A nanobody against reactive intermediate imine deaminase A

Target, a bilaterian homolog of this enzyme: SQAVLVDRTMYISGQLGMDPASGELVAGGAKEQAKQVTDDLTVIIHELFVTVVKTTVLMADMKDFNDINEIYKQFFKCNFPARAAYQVAALPKGARVEIEAIAIKGPLQDASA

Starting nanobody, numbered sequentially along the chain: EVQLQASGGGFVQPGGSLRLSCAASGATFEIYIMGWFRQAPGKEREFVSAILTGRITKHYYADSVKGRFTISRDNSKNTVYLQMNSLRAEDTATYYCAWRNFLDSGSGYKYWGQGTQVTVSS

This is the structural model for those sequences.
Amino acid sequence: SQAVLVDRTMYISGQLGMDPASGELVAGGAKEQAKQVTDDLTVIIHELFVTVVKTTVLMADMKDFNDINEIYKQFFKCNFPARAAYQVAALPKGARVEIEAIAIKGPLQDASA
Amino acid sequence: EVQLQASGGGFVQPGGSLRLSCAASGATFEIYIMGWFRQAPGKEREFVSAILTGRITKHYYADSVKGRFTISRDNSKNTVYLQMNSLRAEDTATYYCAWRNFLDSGSGYKYWGQGTQVTVSS
């Protein structure tokens, strides 16, 4: 399953930097892939009316951390979910980054303040 | 299981038009992408166009077809169309429709239809 909803809590499977149209990894490196991941999360947030409250950032190589973090900070600048980040042995399809998320369906208490 | 039926191919002269259809059955996901790919003999399959379906619709086109092809869907959300205008010989290929669950980003296009032949020749 790609996402599971329990009460208001949605567990979203890890997102890779795949071009939504072609279904292939976007060209470039970790930074470009992170941008695509956050673009996809934007679609998910808007389509499902959820707010991301926790992320797990999986990296193929810790050397990419700063590039990935730059994109991450731009995306989550106003609403900082709890985050874990770490390197893994490998990611699917040779991806450089994967971000999985936990989100809440509907508005958060104090979310708009 | 998603099953896809592509149709609408044929023979057309350069400058002509064709409309491809892809009917999907068995789709139960809220956010998905239906795409068109093509493969000419001796060439690798290439992306042509795709439509992201949900509450918000997004359209995608390969650079080689922008301005000439238009992807759309019917109100039932079970059929997508590819309107191909100003056709050129280089558009000759077998056209395949494909379906992808947007939330399952690692799977790519999982379900593929049978191809429909488009031939552009004098």

The site combined a target helix, spanning Asp40 to Leu48, with a loop running from Ser13 to Gly23 and nearby Gln2. The nanobody's CDR1 and CDR2 touched both helix and loop, framework residues lay against target Pro20 to Ser22, and CDR3 bridged the site. All structures and effects here were computed, not determined by experiment. Each variant was compared with its parent, the best design up to that point.

I31F, I33N and R55G together were expected to weaken binding greatly. In CDR1, Ile31 had packed on target Glu47 and Leu48, and Ile33 on Pro20, while CDR2 Arg55 lay against target Glu47 and Phe49. The variant could not be placed reliably, perhaps because three packing surfaces changed at once.

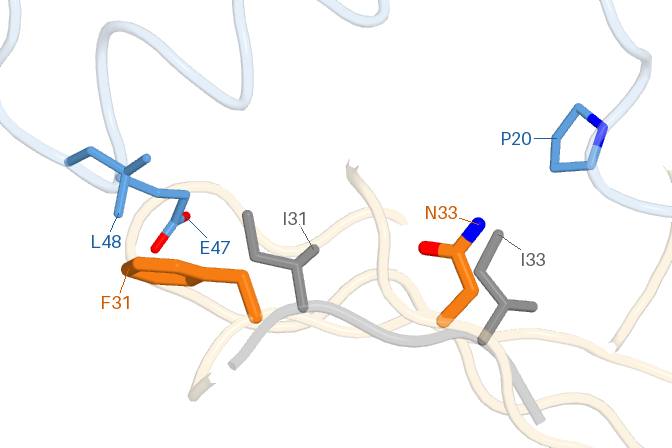
I31F and I33N near target Pro20, Glu47 and Leu48, with old side chains gray, new ones orange and target residues blue. The close-ups each come from a single predicted structure, whose polar contacts are dashed; the description keeps to bonds found in a majority of the models.

When F29Y, R55Y and S105R were introduced, predicted binding declined. CDR1 Tyr29 made no steady contact, and Tyr55 lost the packing on target Glu47. In CDR3, Arg105 gained a salt bridge to target Glu98 but gave up the serine's hydrogen bond to the Leu16 backbone, possibly a poor exchange.

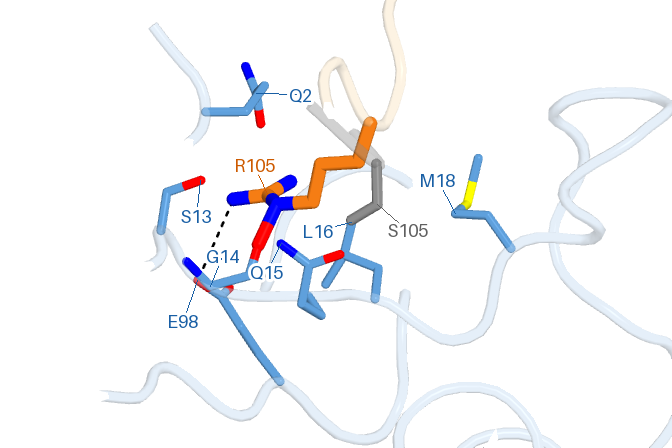
S105R beside target Gln2, Gly14, Leu16 and Glu98.

The variant carrying F102Y and Y109L, both in CDR3, had sharply lower predicted affinity and no dependable pose. Phe102 had packed on target Asp40, Val43 and Ile44. Tyr109 had covered target Ala21 to Gly23 and hydrogen bonded to the Ala21 backbone, which a leucine side chain cannot do.

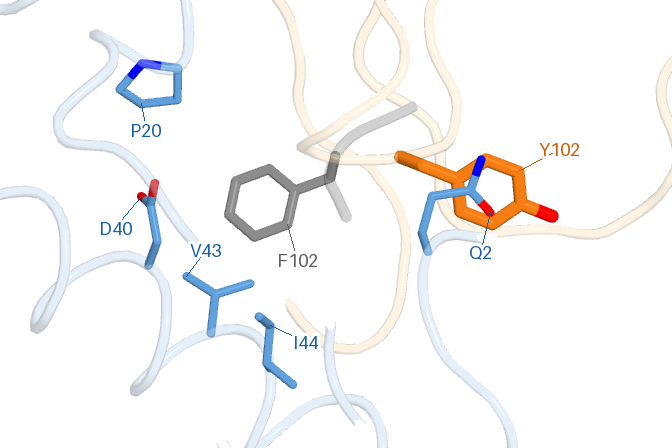
F102Y, overlaid on the parent's pose, near target Asp40, Val43 and Ile44.

I56H with G106M was worth a look, because it improved predicted binding. CDR2 His56 kept the backbone hydrogen bond to target Glu47 and added one through its side chain, impossible for isoleucine. In CDR3, where glycine had made only glancing contact, Met106 packed on target Gly14, Leu16, Pro92 and Glu98. Either could have helped, and both were carried forward.

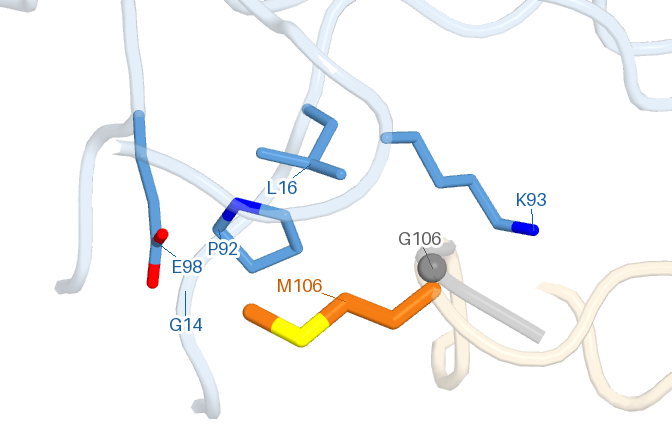
G106M among target Gly14, Leu16, Pro92 and Glu98.

There was reason to expect that H56T with D104E made binding weaker. Thr56 retained both hydrogen bonds to target Glu47, and CDR3 Glu104 packed on target Gln2 as the aspartate had, so the contacts did not explain the decline.

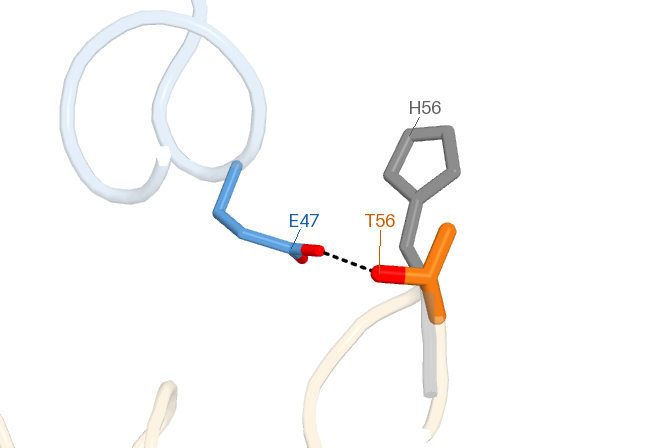
H56T next to target Glu47.

L52F, K58R and M106A, applied together, yielded a tighter binder in the model and became part of the parent. In CDR2, Leu52 had only grazed target Val43, whereas the larger Phe52 packed on Val43 and Glu47. Arg58 also reached Val43, where lysine had made no steady contact. Ala106 surrendered most of the methionine's packing, suggesting that bulk there was dispensable and that better coverage of the helix compensated.

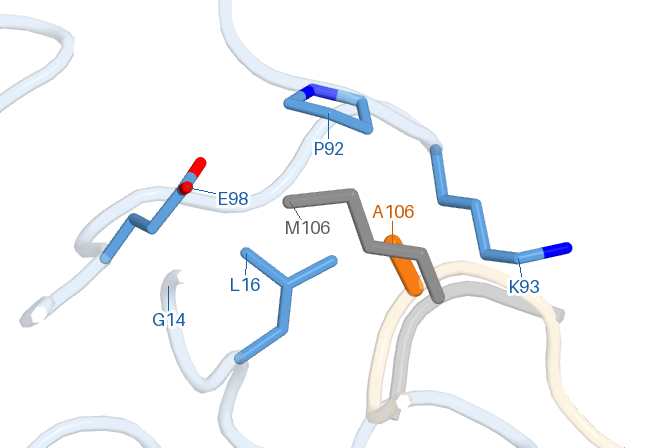
M106A near target Leu16, Pro92 and Lys93.

F29S with S107A was expected to improve binding, and both were kept. Ser29 lost the phenylalanine's packing on target Gln2, and CDR3 position 107 had no steady contact before or after. The contacts offered no reason for the gain, though an effect on loop conformation was possible.

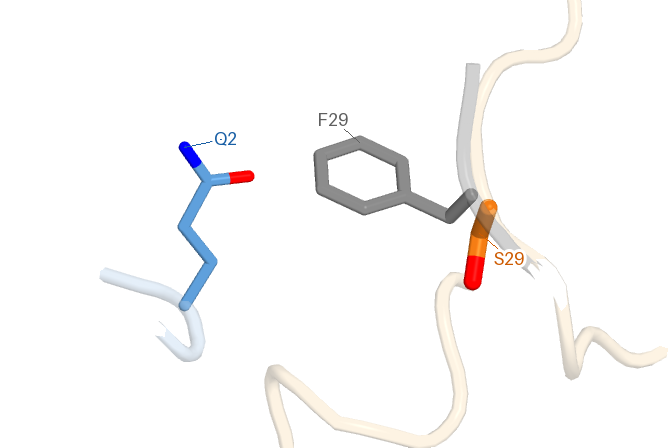
F29S near target Gln2.

When A50Y and G54E were introduced into CDR2, predicted binding fell steeply. Tyr50 extended the alanine's contact from target Ala21 to Pro20, but the binder's Ile33, Phe47 and Phe52 each lost packing, as though the ring had crowded the interface. Glu54 found no steady partner, where glycine had brushed target Glu47.

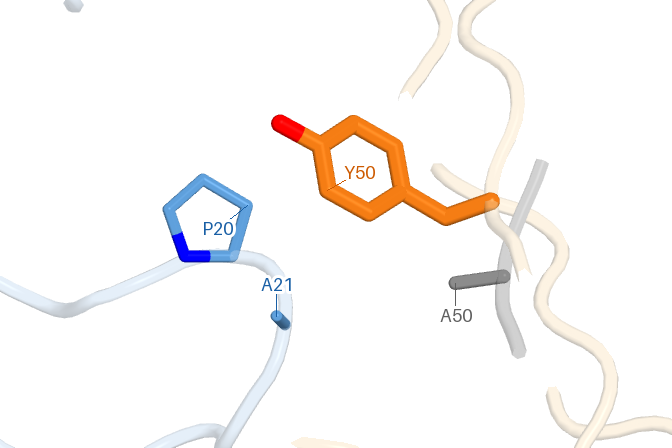
A50Y against target Pro20 and Ala21.

The variant with F52Y, R58T and S105G had lower predicted affinity. Tyr52 added a hydrogen bond to target Glu47, but the shorter Thr58 no longer reached Val43. Gly105 bonded to target Leu16 through its backbone while losing the packing on Gln15. CDR1 also lost its packing on target Leu48, so several small losses may have outweighed the new bond.

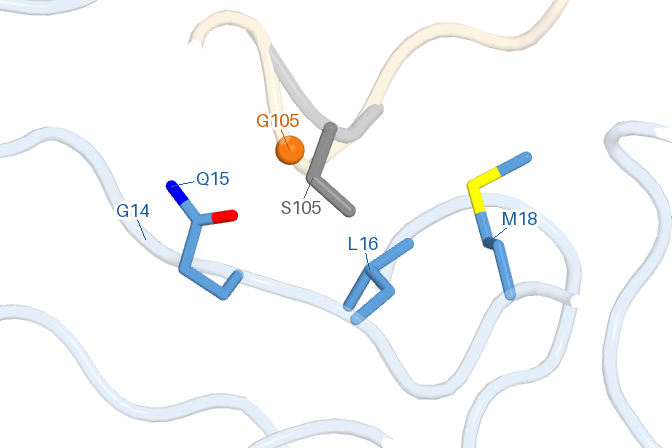
S105G beside target Gln15 and Leu16.

R58N with S105R deserved a look, because it severely impaired predicted binding. Asn58 lost target Val43, and Arg105 merely skimmed target Leu16, without the serine's hydrogen bond or the salt bridge seen earlier. The binder's Leu103 also lost its backbone bond to target Ser13, as in the previous arginine variant, suggesting that a long side chain at 105 disturbed CDR3.

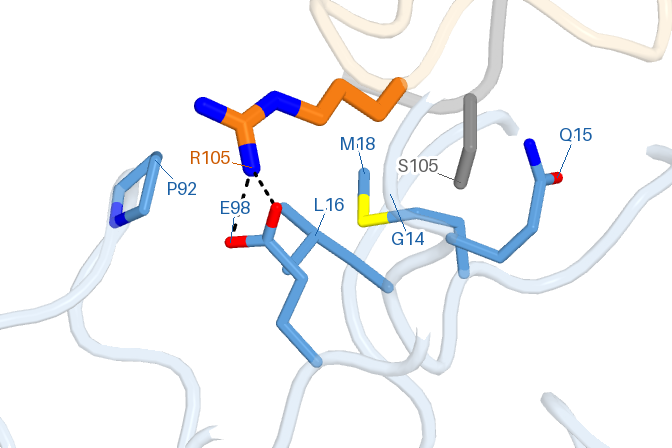
S105R near target Gln15, Leu16 and Glu98.

There was reason to expect that E30D with Y109F made binding much weaker. The shorter CDR1 Asp30 hardly reached target Leu48, on which the glutamate had packed. Phe109 lost the hydrogen bond to target Ala21 and most of the packing, so the tyrosine hydroxyl may have held the ring in place.

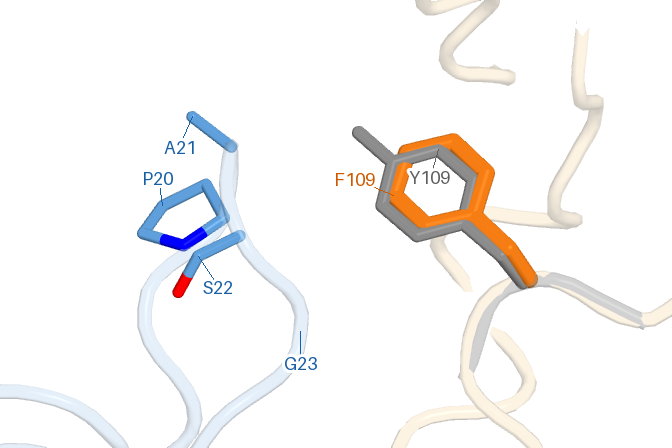
Y109F beside target Ala21, Ser22 and Gly23.

G54S and Y109H, applied to the parent, yielded a far looser predicted binder with no credible pose. Gly54 had sat just at the edge of target Glu47. Histidine can donate a hydrogen bond, but is shorter than tyrosine and may not have reached the target's Ala21 backbone.

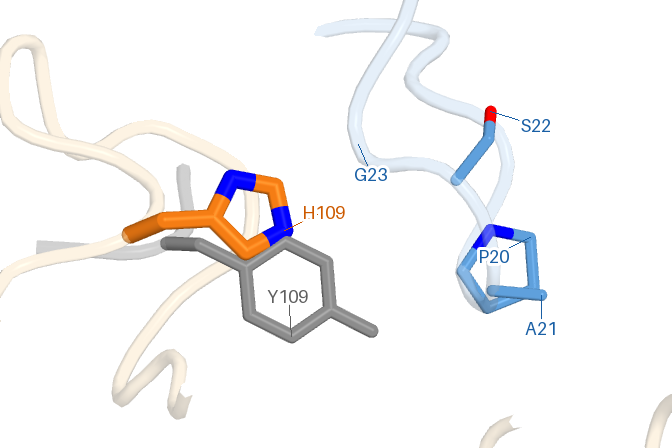
Y109H, overlaid on the parent's pose, near target Pro20 to Gly23.

R100G, D104F and S105G, all in CDR3, were expected to weaken binding drastically, and the pose became uncertain. Arg100 had hydrogen bonded to the target's Pro20 backbone, Ser105 to that of Leu16, and Asp104 had lightly touched target Gln2 and Ser13. Two glycines removed side-chain contacts and probably made the loop more flexible.

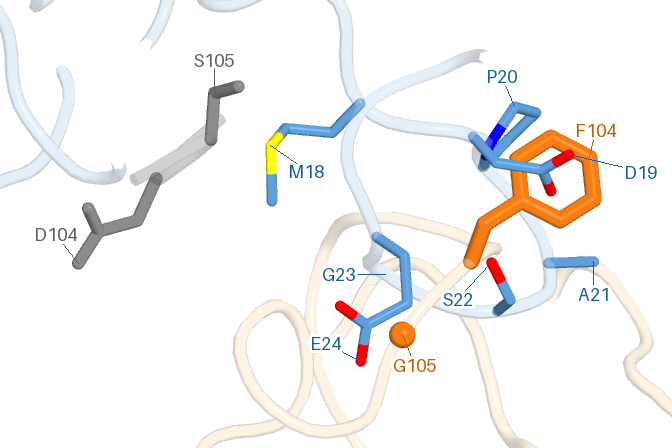
S105G and D104F, overlaid on the parent's pose, with target Met18 to Glu24.

When I33V, R100S and L103D were introduced, predicted binding dropped heavily, again without a reliable pose. Valine and serine shortened two side chains that had met target Pro20. Leu103 had packed on target Ile44 and Leu48, a hydrophobic surface likely to suit a charged aspartate poorly.

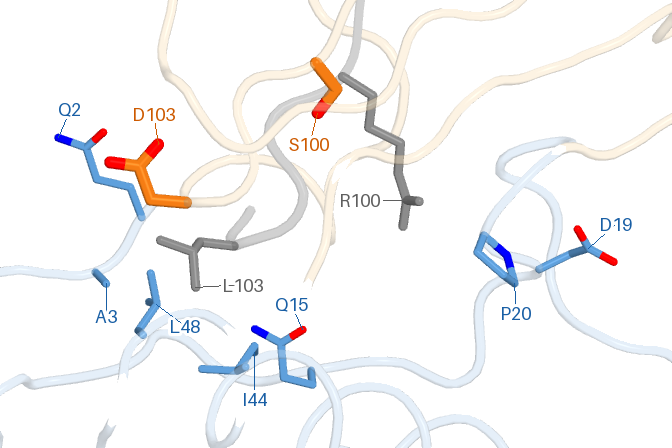
L103D and R100S, overlaid on the parent's pose, near target Pro20, Ile44 and Leu48.

The variant combining G54S and A106G had reduced predicted affinity. Ser54 gained packing and a hydrogen bond on target Glu47, but Gly106 lost the alanine's packing on target Leu16, and the binder's Arg58 left target Val43. Serine at 54 was thus compatible with a pose, pointing to Y109H as the likelier cause of the earlier collapse.

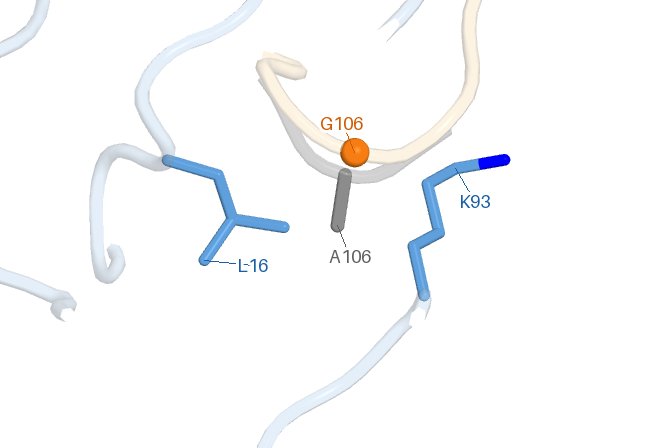
A106G near target Leu16 and Lys93.

G54E with F102Y merited a look, because it greatly impaired predicted binding. Tyr102 kept the phenylalanine's helix contacts and added a hydrogen bond to target Asp40, but Glu54 brought a negative charge close to target Glu47. The pose shifted, and the binder's Arg58 lost target Val43. Repulsion was plausible, although both mutations had appeared separately in other poor variants.

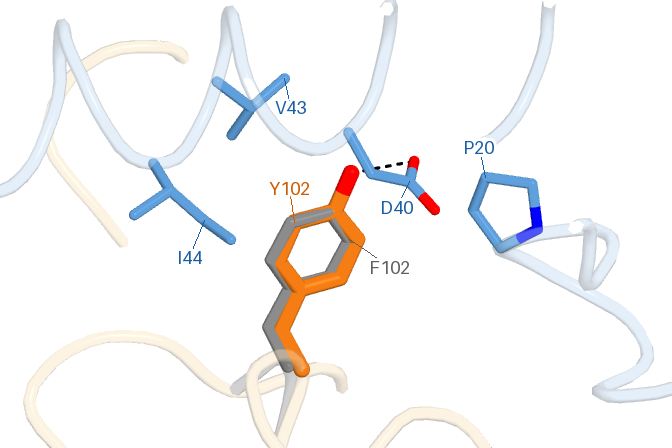
F102Y against target Asp40, Val43 and Ile44.

There was reason to expect that H56R with N101L made binding far weaker. Despite its complementary charge, Arg56 lost both of the histidine's hydrogen bonds to target Glu47, suggesting that geometry mattered more. CDR3 Leu101 packed more closely on target Gln2 than the asparagine had, but the binder's Glu30 and Leu103 came off target Leu48.

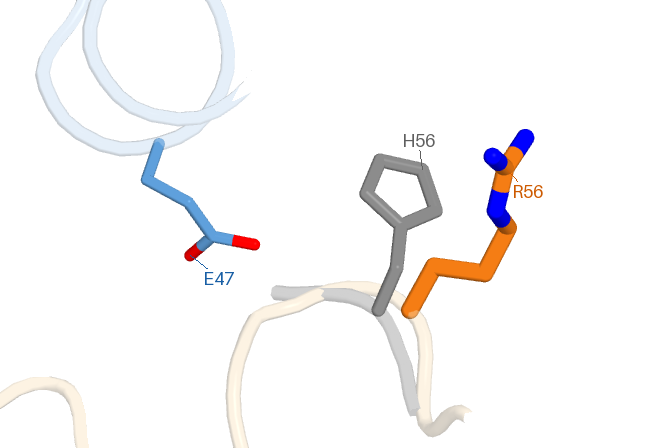
H56R next to target Glu47.

F52W, R55N and D104H, applied together, yielded a much looser binder in the model. Trp52 kept target Val43 but lost Glu47. Asn55 retained its backbone bond to target Glu47, but lacked the arginine's packing on Glu47 and Phe49 and its bond to the His46 backbone. His104 gained a hydrogen bond to target Gln2, apparently too little to offset the losses along the helix.

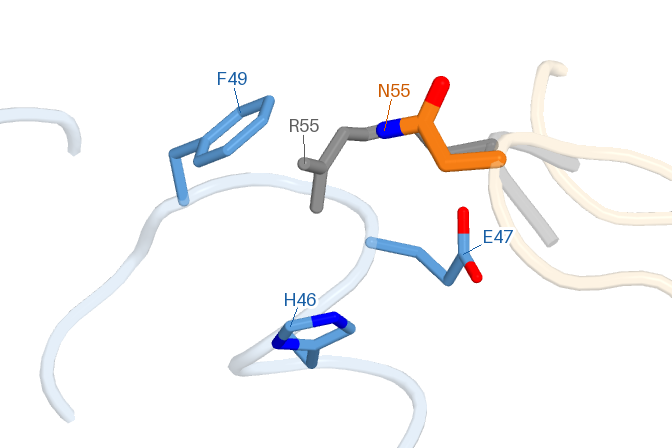
R55N beside target His46, Glu47 and Phe49.

The best design carried F29S, L52F, I56H, K58R, G106A and S107A. It had a confidently modelled interface and was predicted to bind far better than the starting nanobody.

Its sequence: EVQLQASGGGFVQPGGSLRLSCAASGATSEIYIMGWFRQAPGKEREFVSAIFTGRHTRHYYADSVKGRFTISRDNSKNTVYLQMNSLRAEDTATYYCAWRNFLDSAAGYKYWGQGTQVTVSS

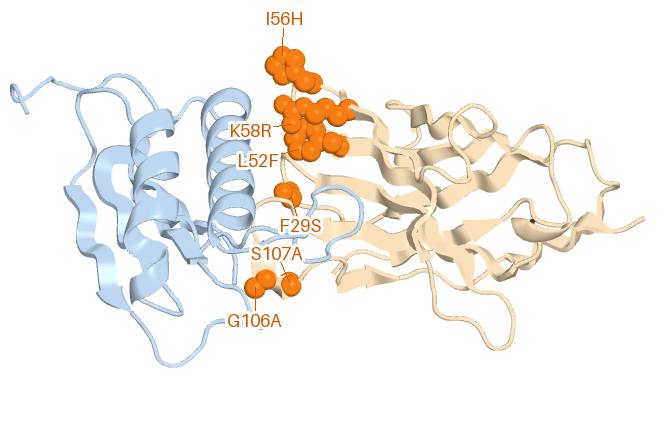
The final complex, with the target pale blue, the binder pale orange and side chains that differ from the start as orange spheres.

Since every variant combined mutations, the preferences at single positions remain inferences. On the target helix, the predictions favored broad packing: binder Phe52 and Arg58 on Val43, Phe102 on Val43 and Ile44, hydrophobic Leu103 on Ile44 and Leu48, and Glu30 and Ile31 on Leu48. Around target Glu47, they favored the binder's long Arg55 and hydrogen-bonding His56, with glycine at 54.

On the target loop, they favored side chains able to hydrogen bond to its backbone: binder Arg100 to Pro20, Ser105 to Leu16 and Tyr109 to Ala21. Binder Ile33, Phe47 and Tyr60 supplied the surrounding packing, and alanine sufficed at 50 and 106. The changes to avoid, by these predictions, were an acid at 54 or 103, bulk at 50 or 105, shorter side chains at 55, 58 or 100, and replacement of Tyr109. An added hydrogen bond or salt bridge was a poor guide to predicted affinity when existing contacts were lost alongside it.